Q: The target is a bacterial acyltransferase with this sequence: MYHNSYVYGDVQVGAHTWIGPFTLLEGSGGLTIGSYCSISAGTQIYTHDSVKWALSGGAAAYAQAPVVIGDCTYIGSQSVIAKGVTIGDHVVVGACSFVNRDLPPYTIAAGTPCRVIGQVQMIDGEIQLIYHKEQP

The starting minibinder is: DNARRQEVSFAKGNPPILPIIIEDEKGNESKFKFEIKDEPQVQVFGGFRVEQKKDKDGNLSIKAFDAKTNKAFMSLKASKEFVEDLQ

Predicted structure:
């Protein structure tokens, strides 16, 4: 069984990482994915954008900035990661999230745009997912 | 020239097989198929040169170049363990 990923530019993938089907790994600005990650199906990772290029009618250059994803990190399906983002180790990104800012290690984040909604804890070698309480 | 689309399939196999499709600006597809090996391999057609090699630690490097200009436009590096999991 095959699953396809689009790969551009400079991309590095660590040990035992799962790269799901229909993913986009756009590394023109440099993309590093750590070990034991799950990059779930349909996730798109960009290390450039053409915002100012488009707004200037082609006069401004594309912007590039690297993306780094640490080890043991789960990126939920159909998520989008913007250029220049650093995602730490042991992070959970919920499905269909837009990650446009750095995420510290051991966080749970989701949404469009992505917000921290909880923490990952390791207690006696067991993973615990601790979610923040909703505010009325 | 800048609008090349590349598709890499991560297929299980022994040895692992990496099908690679490179689409040029006119929509023509060039299909490459690498049985991943320790020895360096090169395939050239469709105006592209694609290289597979492993470093001294067994890590995989796949690079794609415009065959006429020798300009690189893709570099995929994967740990040996990532590749071994495809077996």
């Amino acid at each position: 069984m095959y699953h396809n990923s689009y790969v551009y530019g400079d991309v590095q993938v660590g040990a035992h990482t799962w790269i799901g089907p229909f993913t986009l790994l756009e590394g023109s600005g440099g993309l590093t994915i750590g070990s034991y990650c799950s990059i779930s199906a349909g996730t798109q990772i960009y290390t450039h954008d053409s915002v100012k290029w488009a707004l200037s009618g082609g006069a401004a250059a594309y912007a590039q900035a690297p993306v780094v994803i640490g080890d043991c990190t789960y990126i939920g399906s159909q998520s989008v990661i913007a250029k220049g983002v650093t995602i730490g180790d042991h992070v959970v990104v919920g499905a269909c999230s837009f990650v446009n800012r750095d995420l510290p290690p051991y966080t749970i984040a989701a949404g469009t745009p992505c917000r921290v909604i909880g923490q990952v804890q390791m207690i006696d070698g067991e993973i615990q997912l601790i979610y923040h309480k909703e505010q009325p | 020239d800048n609008a090349r689309r590349q598709e890499v399939s991560f297929a299980k196999g022994n040895p692992p097989i990496l099908p690679i499709i490179i689409e040029d600006e006119k929509g023509n597809e060039s299909k490459f198929k690498f049985e991943i090996k320790d020895e360096p391999q090169v395939q050239v057609f469709g105006g592209f040169r694609v290289e597979q090699k492993k470093d001294k630690d067994g890590n995989l490097s796949i690079k794609a170049f415009d065959a006429k200009t020798n300009k690189a436009f893709m570099s995929l590096k994967a740990s040996k363990e990532f590749v071994e999991d495809l077996q």

A: All structures and outcomes here are computed, not measured, with each effect judged by comparing predicted interfaces.

Q: What does the binder substitution F82I do?

A: F82, in the binder's helix, lies against target V13, T17 and I19. Predicted binding is far weaker with isoleucine, and the starting design remains the parent sequence. The model cannot place the variant reliably. A smaller, branched side chain probably fails to cover the surface that the flat ring spans.

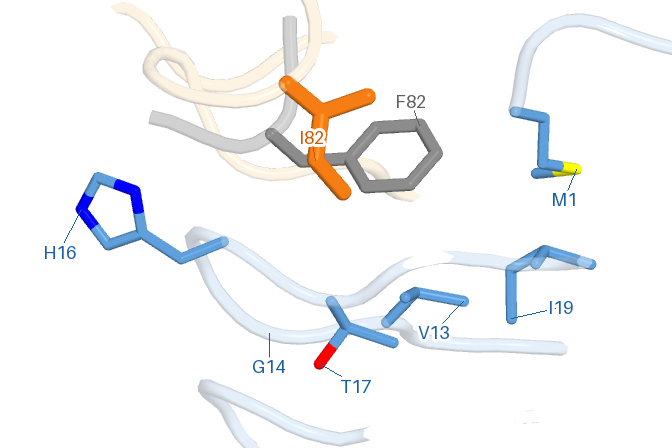
F82I is shown near target V13, T17 and I19, with the old side chain gray, the new one orange and target residues blue. In every panel, a dashed line is a polar contact in that particular model; the text goes by what most predictions agree on, which may be fewer bonds.

Q: What about S79A?

A: Loop residue S79 pairs its backbone with target V13, and both touches target G14 and A15 and hydrogen-bonds to their backbone. By the model, the variant is much less likely to bind, so serine stays. No dependable complex emerges. The hydroxyl may help hold the loop in this particular sequence.

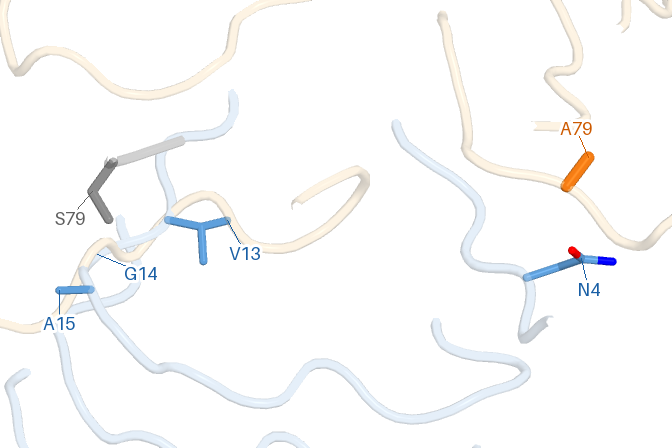
S79A is overlaid on the parent's pose beside target V13, G14 and A15.

Q: How does A64I fare?

A: A64, on binder strand 6, has no consistent contact with the target. Predicted binding becomes far weaker, and the substitution is dropped. The variant has no convincing placement. Contacts do not explain this, though isoleucine might crowd the binder's own fold.

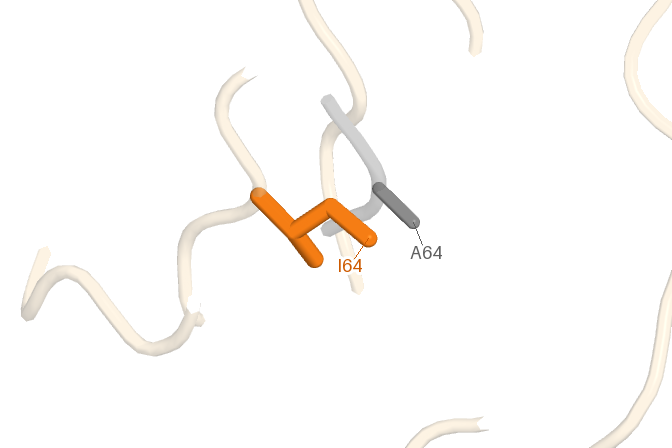
A64I is shown with no target residue close enough to draw.

Q: And Q6L together with M74L?

A: Q6, on strand 1, pairs its backbone with target V7 and rests against target Y8. M74, on strand 7, also touches target V7. The pair gives much weaker predicted binding and is discarded. The model finds no trustworthy arrangement. Branched leucine may fit poorly where a flexible side chain lay, but either substitution could be responsible.

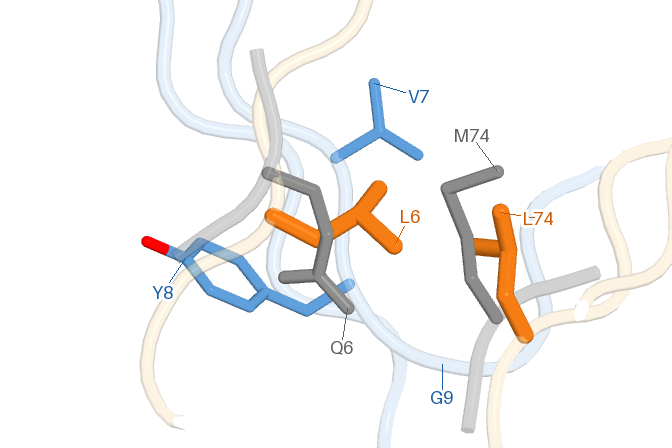
Q6L and M74L appear beside target V7, Y8 and G9.

Q: What happens with A78L?

A: A78, on strand 7, only grazes target V13. Predicted binding is stronger, and this variant becomes the parent sequence. Leucine now packs against that valine, probably filling a hydrophobic gap that a methyl group leaves open. Elsewhere, binder R4 gains a backbone hydrogen bond with target Y8, while binder A11 and S79 lose their packing against target Y2 and A15, respectively.

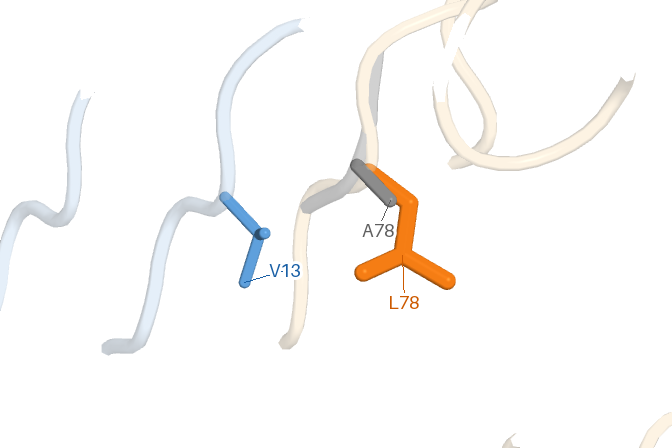
A78L is shown next to target V13.

Q: What do F10V and D85Y do together?

A: F10, on strand 1, sits against target S5, V7 and I19. D85, in the helix, touches and hydrogen-bonds to target H16. The model makes this variant far less likely to bind, and neither substitution is kept. Its position on the target is uncertain. Valine has less hydrophobic reach, and tyrosine replaces a compact carboxylate with a bulky ring, so either could do the damage.

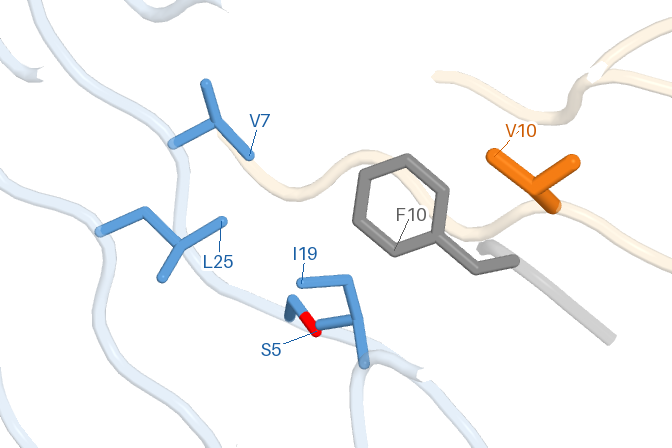
F10V is overlaid on the parent's pose near target S5, V7, I19 and L25.

Q: What does S79A do with L78 in place?

A: Binder S79 still hydrogen-bonds with target V13, G14 and A15, and packs against G14. Predicted binding is again far weaker, so the parent sequence stands. With no reliable complex to inspect, the inference is only that L78 alone cannot make up for losing the serine.

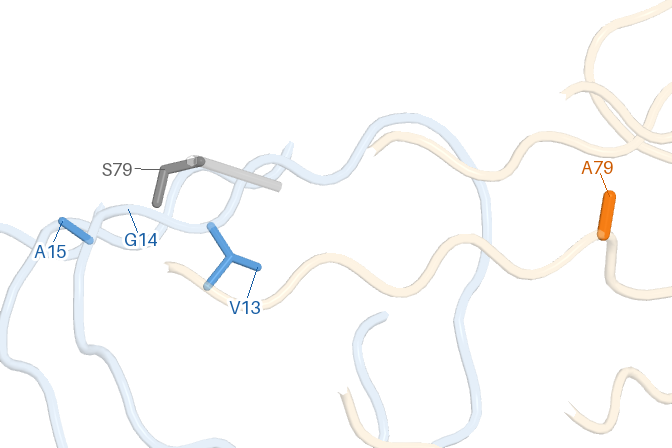
S79A is laid onto the parent's pose with target V13, G14 and A15.

Q: What about A72L?

A: A72 lies in the loop just before strand 7 and makes no lasting target contact. Leucine weakens predicted binding and is not adopted. It makes no lasting contact either, so the interface offers no explanation.

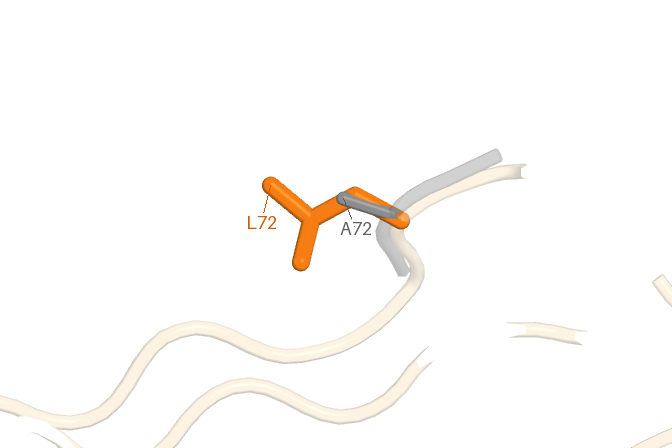
A72L is shown with no target residue in drawing range.

Q: How does A11S with D85T turn out?

A: A11, on strand 1, now touches target H3, and binder D85 hydrogen-bonds to target H16. This variant is much less likely to bind, by the model, and is set aside. It has no well-defined bound position. Both variants that replace D85 fare badly, suggesting that aspartate suits the histidine, but each carries a second substitution that could be to blame.

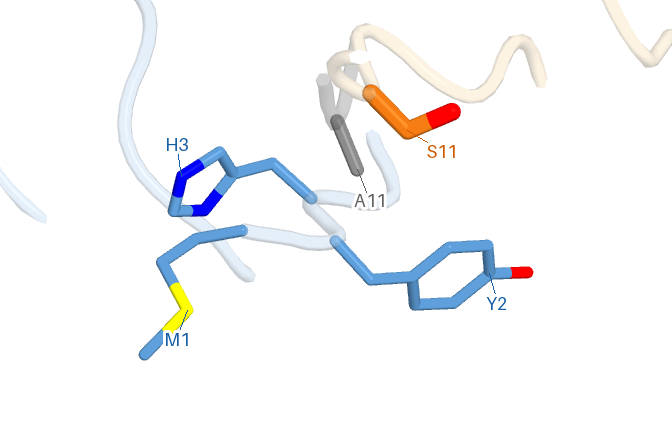
A11S appears with target M1, Y2 and H3.

Q: And Q6M alone?

A: Binder Q6 has its backbone bond to target V7 and its packing against target Y8. Predicted binding is weaker, so glutamine stays. Methionine keeps the backbone bond but loses the tyrosine contact, and binder R4 loses its bond to that residue too. Binder F73 picks up target Y8, S9 bonds to target N4 and S79 touches target A15, apparently without compensating. Glutamine may seat this end of strand 1 better.

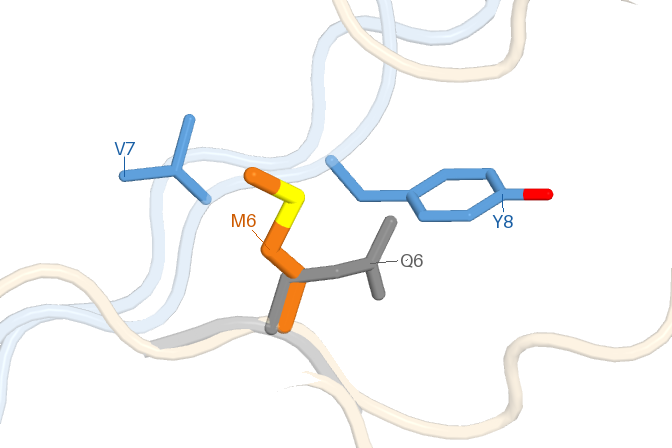
Q6M is shown beside target V7 and Y8.

Q: What if A72L and S79A are combined?

A: Binder A72 has no regular target partner, while S79 hydrogen-bonds with target V13, G14 and A15. Together the substitutions give stronger predicted binding, and both enter the parent sequence. A79 loses the bonds to target G14 and A15 but packs against both and keeps the backbone pairing with V13. L72 still has no regular partner, and binder S9 gains a hydrogen bond to target N4.

Each substitution alone harms this same parent, so the benefit belongs to the pair. They flank strand 7 and might jointly change how it settles, though the contacts do not establish that.

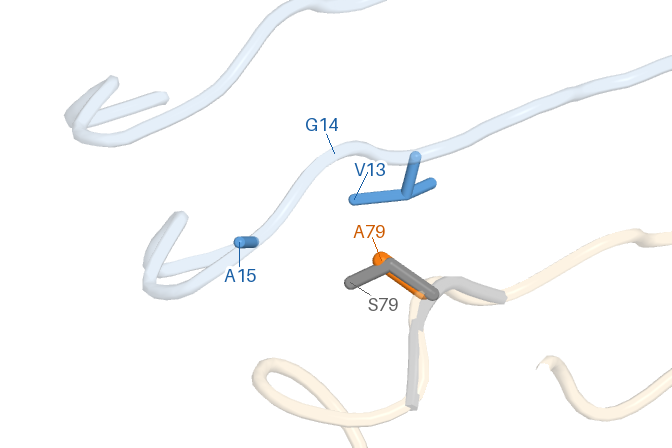
S79A is shown with target V13, G14 and A15.

Q: What does R5L do?

A: R5, on strand 1, leans on target Y6. The model rates the variant less likely to bind, and arginine is retained. Leucine still touches the tyrosine, but binder S9 loses its hydrogen bond to target N4. Arginine's long, charged side chain may suit the aromatic ring better.

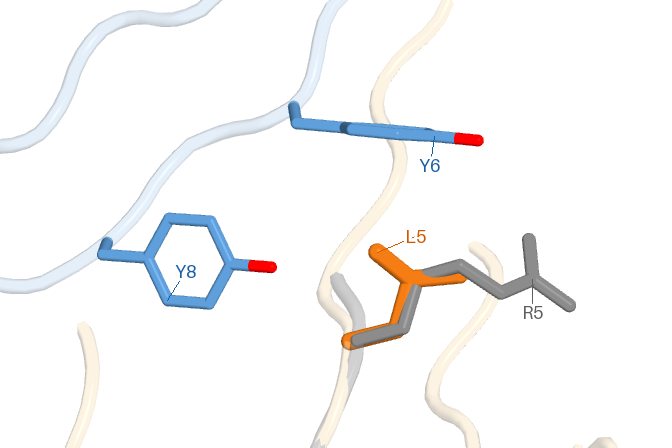
R5L appears near target Y6 and Y8.

Q: How about A11K, P19T and K77R at once?

A: Binder A11 touches target H3, and P19, on strand 2, has no stable target contact. K77, on strand 7, pairs its backbone with target V11 and V13 and lies against target Q12. Predicted binding is stronger, and all three join the parent sequence.

R77 keeps those contacts and adds a salt bridge to target D10. K11 packs against target Y2, and T19 stays out of steady contact. Binder S9 and L76 gain packing against target N4 and V7, respectively, while binder F10 loses it with target S5 and I19. The new charge pair and lysine's longer reach are plausible contributors, but no one substitution can be credited.

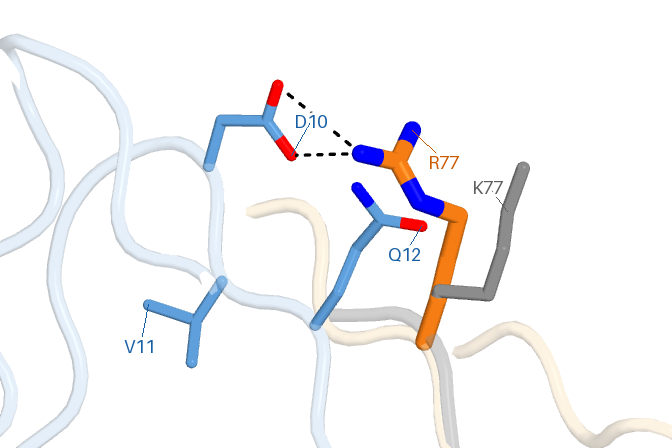
K77R is shown beside target D10, V11 and Q12.

Q: What does A64I do in this parent sequence?

A: Binder A64 still has no persistent target contact. Predicted binding is much weaker, so alanine stays. Isoleucine does not engage the target either, but binder R77 loses its salt bridge to target D10, and binder M74 gains contact with target Y8. Extra bulk on strand 6 may disturb strand 7 indirectly.

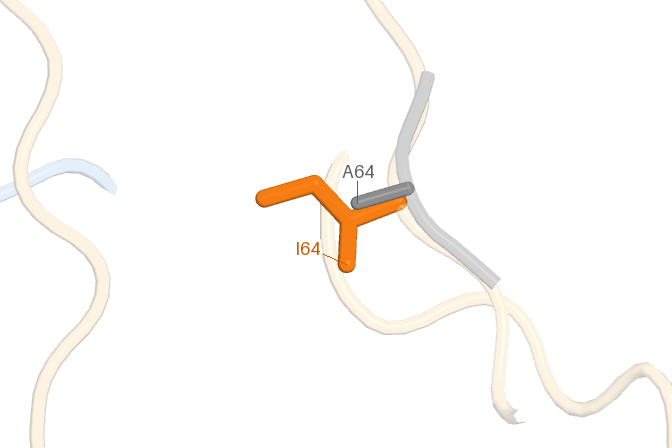
A64I is shown without target residues, as none is near enough.

Q: And L76Q with L78I?

A: Both leucines are on strand 7, with L76 against target V7 and V11 and L78 against target V13. By the model, the variant is far less likely to bind, and the leucines remain. No credible complex is predicted. A polar amide probably suits these valines poorly, and isoleucine's different branching may spoil the fit, but the effects cannot be separated.

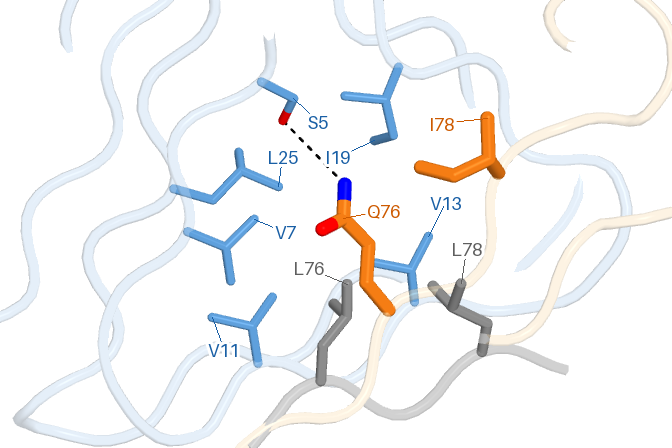
L76Q and L78I appear with target residues including V7, V11 and V13.

Q: What about S61V with R77K?

A: S61, on strand 6, has no sustained target contact. Binder R77 forms the salt bridge to target D10 and contacts target V11, Q12 and V13. Predicted binding is about unchanged, and the parent sequence is kept. V61 gains no steady contact, and lysine preserves everything except the salt bridge. That bridge therefore seems dispensable, unless valine offsets its loss.

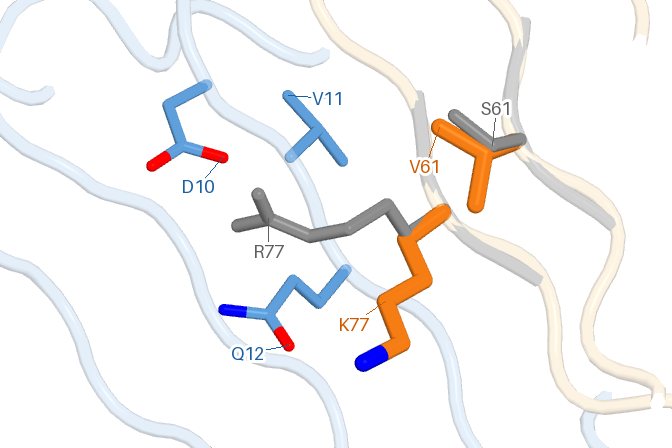
R77K and S61V are shown with target D10, V11 and Q12.

Q: And A64I with R77K?

A: Binder A64 lacks a steady target partner, while R77 engages the target from D10 through V13. The result is far weaker predicted binding, and neither is carried forward. Lysine keeps the backbone bonds but loses target D10 and Q12. Binder F82 loses target I19, and binder M74 gains target Y8. A64I is the likelier cause, since it is very harmful alone, whereas R77K is tolerated alongside S61V.

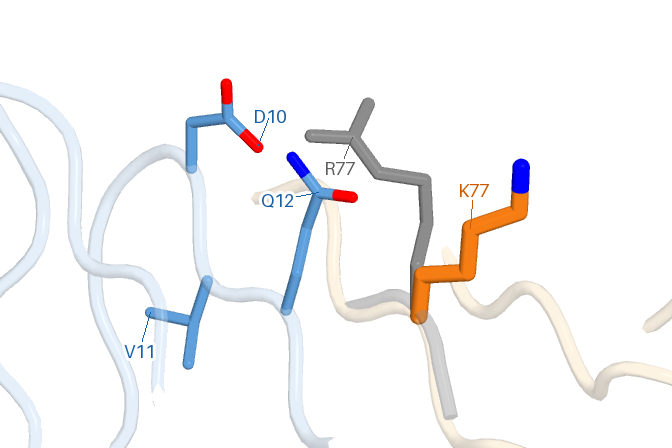
R77K is shown near target D10, V11 and Q12.

Q: Which design comes out best overall?

A: It carries A11K, P19T, A72L, K77R, A78L and S79A. Its predicted binding is far stronger than the starting design's, and the model is confident in its interface.

Its sequence is: DNARRQEVSFKKGNPPILTIIIEDEKGNESKFKFEIKDEPQVQVFGGFRVEQKKDKDGNLSIKAFDAKTNKLFMSLRLAKEFVEDLQ

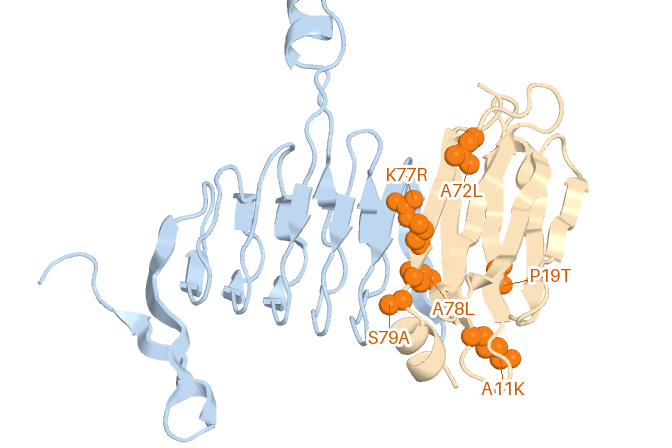
The whole complex has the target in pale blue and the binder in pale orange, with side chains that differ from the start as orange spheres.

Q: What does this target want from a binder?

A: The predictions favor two binder strands that pair backbones with the target's N-terminal segment: strand 1 with target S5 and V7, and strand 7 with target G9, V11 and V13. They favor hydrophobic cover for the target's valines from binder V8, M74, L76 and L78, and an aromatic ring at 82 spanning target V13, T17 and I19. Single substitutions support L78 and F82 directly.

Around that core, the model prefers binder R5 and Q6 against target Y6 and Y8. Binder D85 at target H16 looks worth keeping, as does binder F10, though neither is changed alone. Position 77 appears to accept arginine or lysine.

The predictions argue against isoleucine at 64 or 82, and against the L76Q and L78I pair. They favor A72L and S79A only together, so a substitution that fails alone can still help in combination.